Client: The target is a carrier domain-containing protein from Opitutae: MSPTASPVLSAPADTAPAPADDLRSLLKRCSPPTYTAALNYRRTRDPAHLPAIVFGIIERYVDRPLRPRLQMPAEEIRLTADLGLDSLTLTELVILIEETLQLTLAPEELPRLRTLADLHRFIAAKLPK

The starting minibinder is: NDESEEEIEKLLIEILEEFKQLLRALRKKFKSNDDDDDEEIEEEYEESKEELREMWDKDMEKLERKRREARERQ

Computed backbone of the complex, before any changes:
């Protein structure tokens, strides 16, 4: 009996390109280091880039007088109480993270985002290895 | 009153899902129309977001009212 031979696969579809132009548009209001970290993450999938990406995205949404609070330990930084991020802004920030990192955070995770450490934890849970 | 709390949590998740979809649609509307650095477009986007913020606040007040009513039935 002849087994059906699997064809040699060309480039896998699950690596569909996120073009650099899309990333420039997504991170247009973020700092250049944020864009560079995001580009490097998309090329390598190395999670070492994630802190710079998350920081740069959050910083873009935090009012200037509150930005020094981002130097605190992530477990101590409360997204609403310390950074002034309301629910709409947090939702927009999450959408931008999902689009930049090409992952999905479940809607039920949003009410559980109290600190910056929570955000890092939820992102880490969705990473491939 | 587990049935009431489960129903309230389900409603919250539905509101969050709807809100994410509306905000995605709003972002797409302003993204595809203009790649230029246009302060007018950005201001219009921020005004549209304020309408979503008001809707969110109303939905959350309604949800809190349902929670209070569930506790008062005990």
């Amino acid at each position: 009996m002849s087994p059906t031979a699997s064809p040699v696969l060309s480039a896998p579809a699950d690596t569909a390109p996120a073009p650099a132009d899309d990333l420039r548009s997504l991170l247009k209001r973020c700092s250049p280091p944020t864009y560079t970290a995001a580009l490097n993450y998309r090329r390598t999938r190395d999670p070492a880039h994630l802190p710079a990406i998350v920081f740069g995205i959050i910083e873009r949404y935090v009012d200037r007088p509150l930005r020094p609070r981002l130097q605190m330990p992530a477990e101590e930084i409360r997204l609403t109480a310390d950074l002034g991020l309301d629910s709409l802004t947090l939702t927009e920030l999450v959408i931008l993270i999902e689009e930049t990192l090409q992952l999905t955070l479940a809607p039920e995770e949003l009410p559980r985002l109290r600190t910056l450490a929570d955000l890092h934890r939820f992102i880490a849970a969705k990473l491939p290895k | 009153n587990d049935e009431s709390e489960e129903e309230i949590e389900k409603l919250l998740i539905e509101i969050l899902e709807e809100f994410k979809q509306l905000l995605r649609a709003l972002r797409k509307k302003f993204k595809s129309n203009d790649d230029d650095d246009d302060e007018e477009i950005e201001e219009e986007y921020e005004e549209s977001k304020e309408e979503l913020r008001e809707m969110w606040d109303k939905d959350m007040e309604k949800l809190e009212r349902k929670r209070r009513e569930a506790r008062e039935r005990q």

Consultant: All structures and binding effects here are model predictions, so experiments might show something different.

Client: Binder R24 touches target I95 and forms a salt bridge with E98, while binder W56 rests on target S87. Could R to W at position 24 and W to M at position 56 give a tighter hold?

Consultant: No, the predicted hold stays similar, so the starting design remains the reference. W24 keeps target I95 but loses the bridge, and M56 reaches target L88 as well as S87. A loss and a gain may cancel.

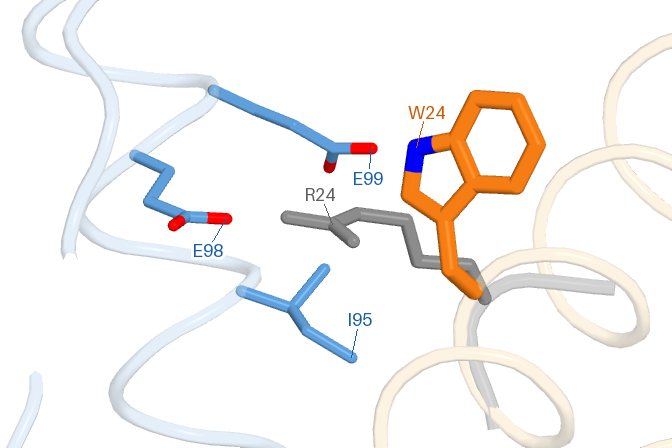
R to W at position 24, with the old side chain gray, the new one orange, and target I95, E98 and E99 blue. Here and below, any dashes link polar atoms that lie close in one sampled model; the description keeps to bonds found in a majority of the models.

Client: Binder D35 grazes target K28, and binder R53 pairs with target D86 and touches L88. Do D to W at position 35 and R to F at position 53 bring stronger binding?

Consultant: No, predicted binding weakens greatly, and no reliable pose emerges. Phenylalanine cannot replace the salt bridge, a plausible cause, though the loop change may contribute.

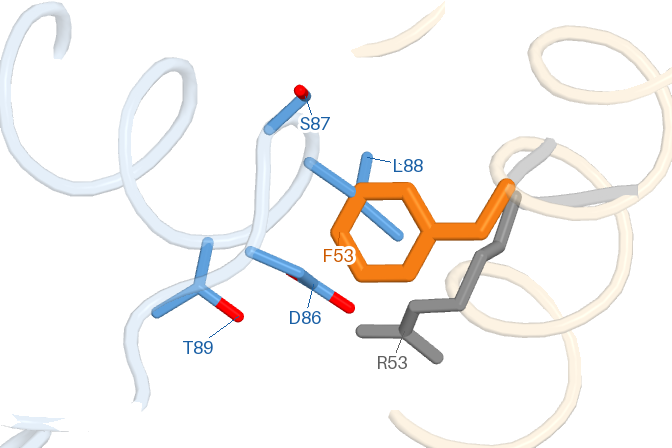
R to F at position 53, overlaid on the reference pose, with target D86, S87, L88 and T89.

Client: Binder K20 contacts target T91, I95, E98 and the L105 backbone. Binder Y45 hydrogen-bonds to target E92, R53 pairs with target D86, and D37 has no steady partner. Does combining K to Y at position 20, D to F at 37, Y to F at 45 and R to K at 53 improve binding, or is it a liability?

Consultant: It's a large predicted liability, leaving the binder's placement uncertain. Losing lysine's charge at 20 and tyrosine's hydroxyl at 45 could both matter.

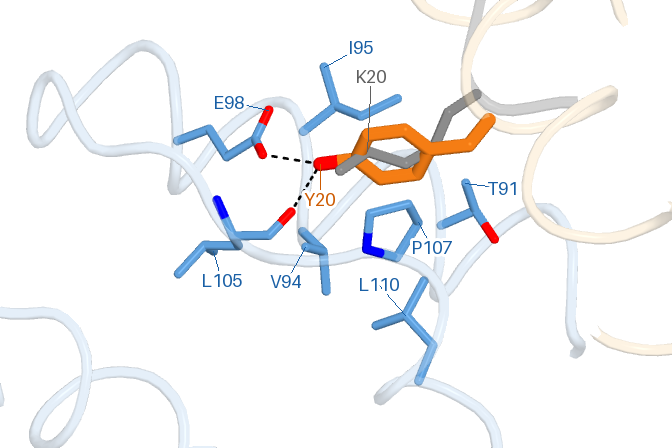
K to Y at position 20, with target T91, I95, E98 and L105.

Client: Binder R27 bridges target E92 and E99 and lies against I95; binder D35 grazes target K28. How does a design with R to E at position 27 and D to E at position 35 fare?

Consultant: It's predicted to fare far worse, without a dependable pose. An acid facing two target glutamates probably turns attraction into repulsion.

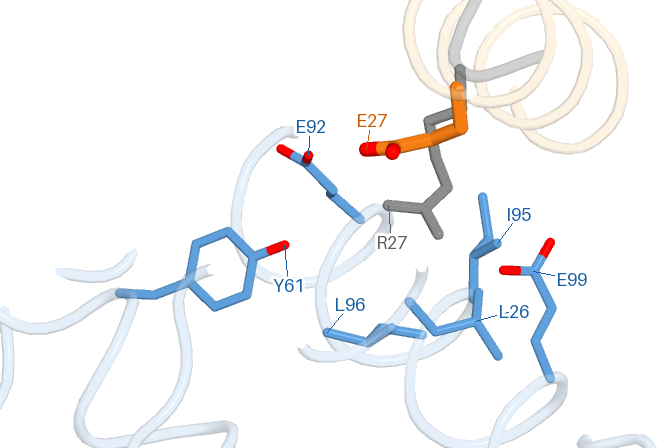
R to E at position 27, overlaid on the reference pose, with target E92, I95 and E99.

Client: Binder E9 has no steady contact, and loop residue K31 skims target D22 and S25. Is binding worse with E to M at position 9 and K to R at position 31?

Consultant: No, it's predicted to be better, and this becomes the reference. R31 forms a salt bridge with target E99, while M9 finds no steady partner. The bridge is a plausible explanation, but neither change is tested alone.

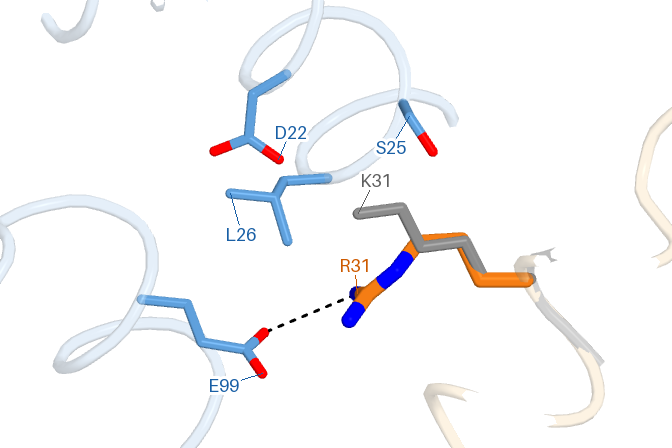
K to R at position 31, with target D22, S25, L26 and E99.

Client: Binder I13 touches target E108, and R24 meets target I95 and E98. Should I expect I to W at position 13 and R to V at position 24 to leave binding intact, or change it?

Consultant: Expect a change for the worse. W13 keeps target E108 and V24 keeps target I95, but the E98 bridge goes, and binder L16 loses target L110. The earlier tryptophan design tolerates losing that bridge, perhaps through compensation missing here.

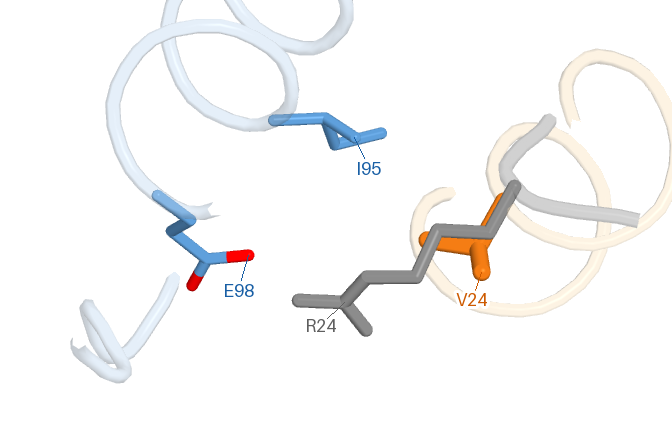
R to V at position 24, with target I95 and E98.

Client: Binder K20 reaches target T91, I95, E98 and L105, while D38 pairs with target K28. Could K to H at position 20 and D to W at position 38 tighten the hold?

Consultant: No, the modelled hold is far looser, with no settled placement. Histidine is shorter than lysine and mostly neutral, and tryptophan is uncharged, so both salt bridges probably disappear.

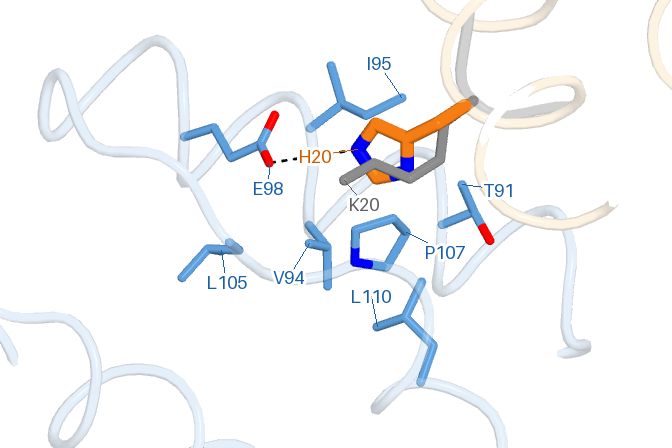
K to H at position 20, with target T91, I95, E98 and L105.

Client: Binder L16 sits against target L110 and P111, and binder R24, R27 and R53 pair with target acids. Do L to R at position 16, R to D at 24, R to E at 27 and R to V at 53 strengthen binding?

Consultant: No, computed binding weakens sharply, and no trustworthy complex appears. The design likely sets acids against acids while pushing a charge into a nonpolar patch.

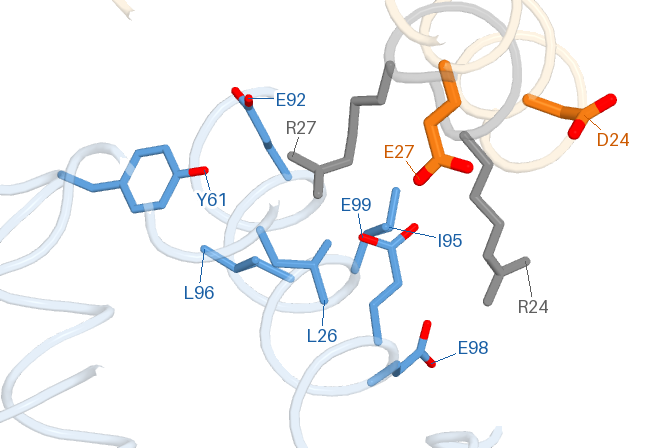
R to E at position 27 and R to D at position 24, overlaid on the reference pose, with target E92, I95, E98 and E99.

Client: Binder E18 and N33 lack steady target contacts. Do E to K at position 18 and N to K at position 33 improve binding, or are they a liability?

Consultant: Neither; the prediction is neutral, and the reference stays. Neither lysine engages the target, suggesting that added positive charge needs a partner to help.

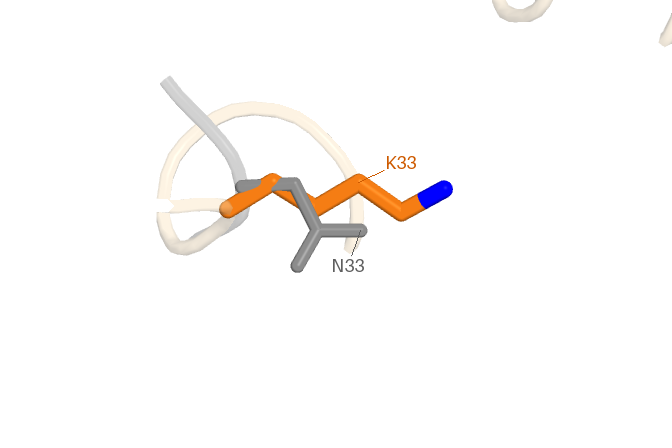
N to K at position 33, with no target residue near enough to draw.

Client: Binder R24 meets target I95 and E98, and E42 pairs with target R29. How do R to H at position 24 and E to I at position 42 fare?

Consultant: Far worse, by prediction. H24 hydrogen-bonds to target E99, and I42 hardly reaches target R29. Both original bridges vanish, as do binder K20's bond to target L105 and binder D38's bridge to target K28. These losses probably add up.

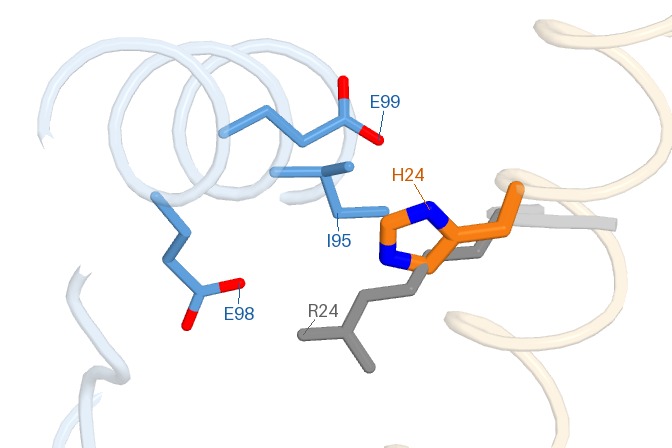
R to H at position 24, with target I95, E98 and E99.

Client: Binder I8 has no steady contact, and W56 rests on target S87. Is binding worse with I to V at position 8 and W to L at position 56?

Consultant: No, it's predicted to be better, and both changes join the reference. V8 stays unengaged, while L56 contacts target S87 and L88. Binder M9 gains target P111, and I13 gains target P107 and P111, although K20 loses its backbone bond. The smaller leucine may let the helices settle more snugly.

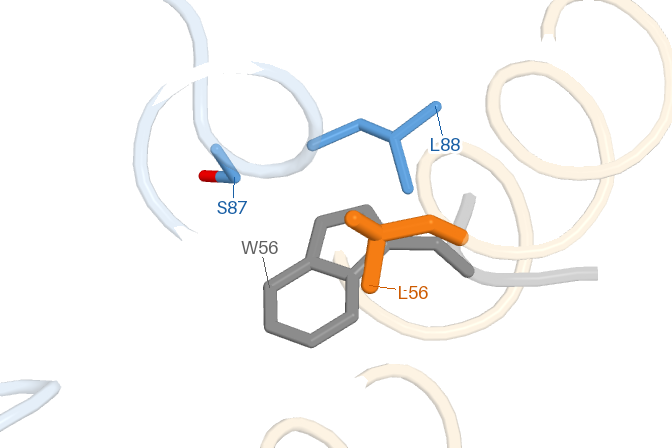
W to L at position 56, with target S87 and L88.

Client: Binder E17 touches target P107, and L56 covers target S87 and L88. Should E to P at position 17 and L to Y at position 56 leave binding intact, or change it?

Consultant: Change it, much for the worse in the prediction. P17 keeps target P107; Y56 hydrogen-bonds to target S87 but loses L88. Binder L12, I13 and R53 also lose contacts. Proline may distort the first helix, and tyrosine may be too bulky.

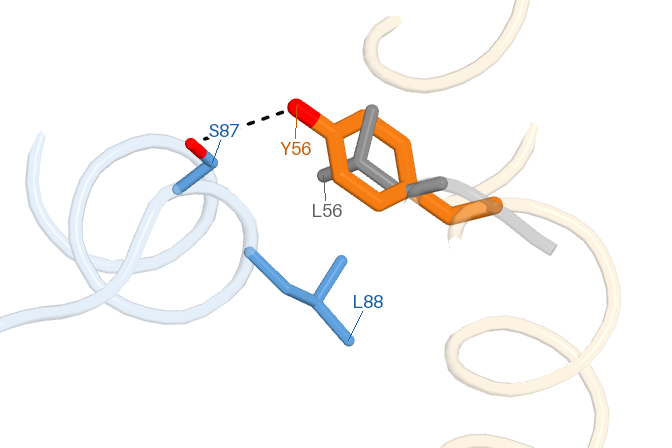
L to Y at position 56, with target S87 and L88.

Client: Binder R27 bridges target E92 and E99, and L56 touches target S87 and L88. Could R to E at position 27 and L to M at position 56 give a tighter hold?

Consultant: No, the predicted hold is far looser. M56 preserves leucine's contacts, whereas E27 loses its bridges and sits near the like charge of target E99. Repulsion is the likelier explanation.

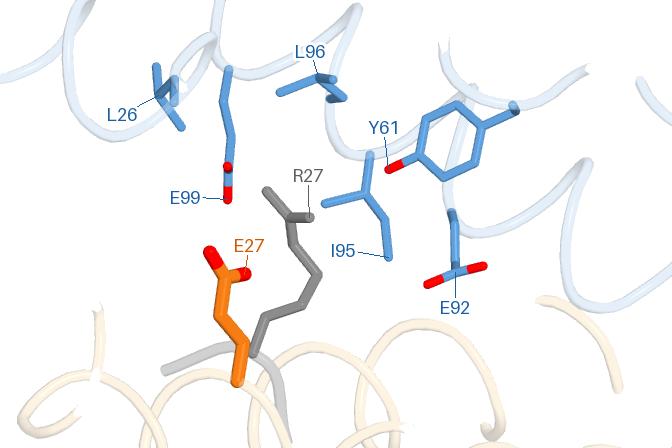
R to E at position 27, with target E92, I95 and E99.

Client: Binder I13 contacts target P107, E108 and P111, and D34 brushes target K28. Do I to L at position 13 and D to P at position 34 bring stronger binding?

Consultant: No, modelled binding weakens greatly. L13 keeps only target E108, and P34 has no steady partner. Binder M9, L16 and A-to-E variable position 17 also lose contacts, while F19 and R27 gain some. Leucine's different branching or a stiffer loop may shift the first helix.

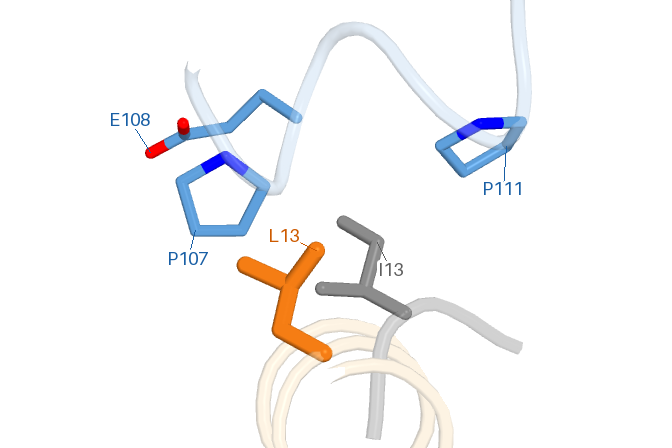
I to L at position 13, with target P107, E108 and P111.

Client: Binder L16 lies against target L110 and P111, and L52 against target L88. Do L to K at position 16 and L to K at position 52 help, or are they a liability?

Consultant: They're a severe predicted liability, with no reliable pose. Burying charged lysines against nonpolar surfaces is probably costly.

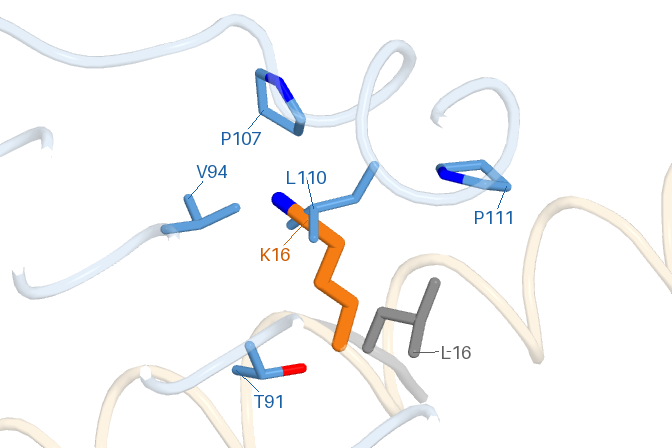
L to K at position 16, overlaid on the reference pose, with target P107, L110 and P111.

Client: Binder D34 brushes target K28, E42 pairs with target R29, K49 pairs with target E92, and L52 touches target L88. How does combining D to S at position 34, E to R at 42, K to E at 49 and L to F at 52 fare?

Consultant: It's predicted to fare far worse, and its placement is unresolved. Both charge reversals would confront like charges, which may be explanation enough; phenylalanine's effect cannot be separated.

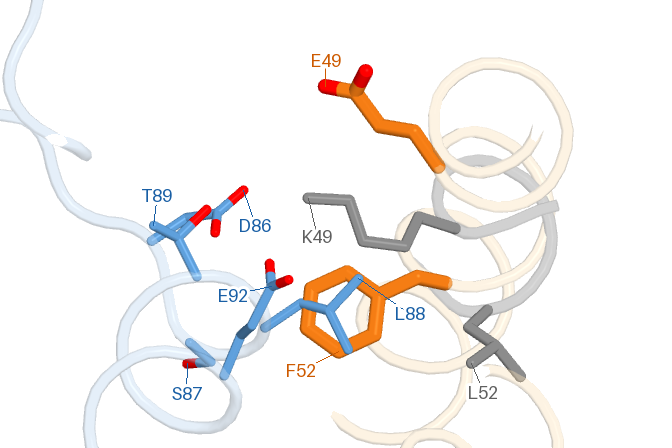
K to E at position 49 and L to F at position 52, overlaid on the reference pose, with target D86, L88 and E92.

Client: Binder E17 touches target P107, D37 pairs with target K28, and binder D35 and D38 have no steady partners. Is binding worse with E to A at position 17, D to K at 35, D to N at 37 and D to E at 38?

Consultant: No, it's predicted to be better, making this the reference. A17 keeps target P107, E38 takes over the bridge to target K28, and binder K35 and N37 are unengaged. Binder K20 regains the target L105 backbone, while I13 loses target P107. Less negative charge may suit this acidic surface, but no single change earns the credit.

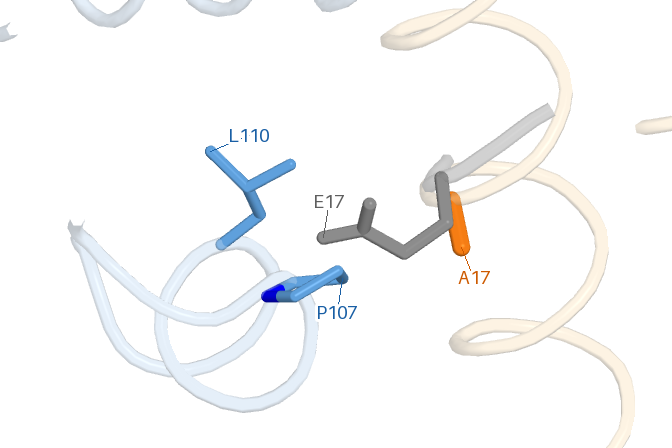
E to A at position 17, with target P107 and L110.

Client: Binder I13 touches target E108 and P111, L16 target L110 and P111, A17 target P107, and R24 target I95 and E98. Should I expect I to L at position 13, L to Y at 16, A to E at 17 and R to Y at 24 to leave binding intact, or change it?

Consultant: Expect a large change for the worse. L13 trades target P111 for P107, Y16 adds a hydrogen bond to target S87, and E17 keeps target P107. Y24 touches target I95 and E99 without the E98 bridge. Binder L52 loses target L88 and R53 loses target T89, so added bulk may displace the second helix.

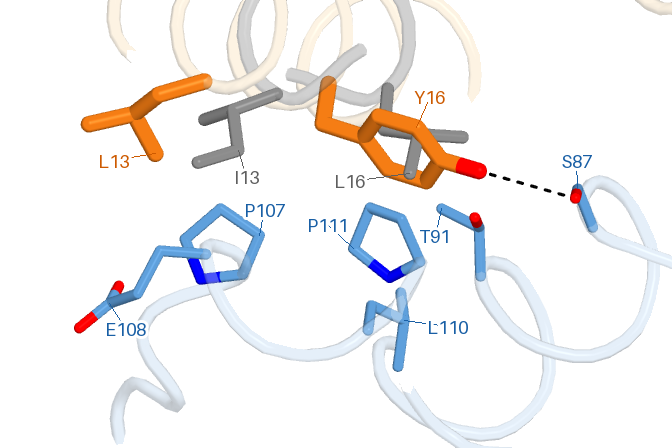
L to Y at position 16 and I to L at position 13, with target S87, P107, E108, L110 and P111.

Client: Which design is best overall?

Consultant: The one carrying V8, M9, A17, R31, K35, N37, E38 and L56, predicted to bind far better than the start: NDESEEEVMKLLIEILAEFKQLLRALRKKFRSNDKDNEEEIEEEYEESKEELREMLDKDMEKLERKRREARERQ

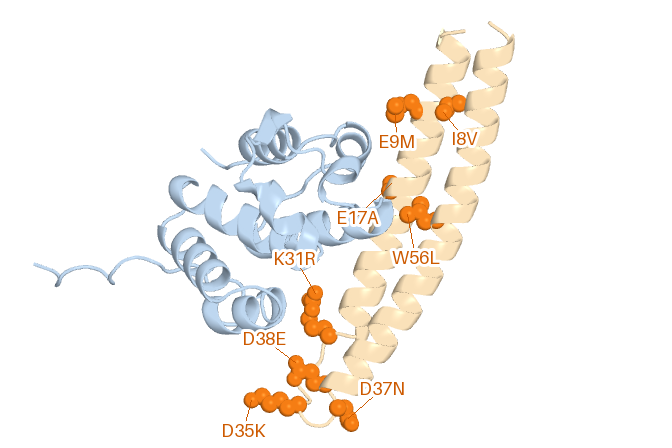
The final complex, with the target pale blue, the binder pale orange, and side chains differing from the start as orange spheres.

Client: What does this target want from a binder?

Consultant: The predictions favor positive side chains facing its acids: binder K20 and R24 at target E98, R27 at target E92 and E99, R31 at target E99, K49 at target E92, and R53 at target D86. Binder Y45 adds a hydrogen bond to target E92, and binder acids at 38 and 42 meet target K28 and R29.

They also favor moderately sized or small nonpolar side chains: binder M9, L12, I13, L16 and A17 along target P107 to P111, binder L23 against target T91 and I95, and binder L52 and L56 around target L88.

They disfavor reversing paired charges, putting charge at binder 16 or 52, and proline in the first helix. Even leucine for isoleucine at 13 appears only in poorer designs. Because the changes come in groups, each single-position preference remains an inference.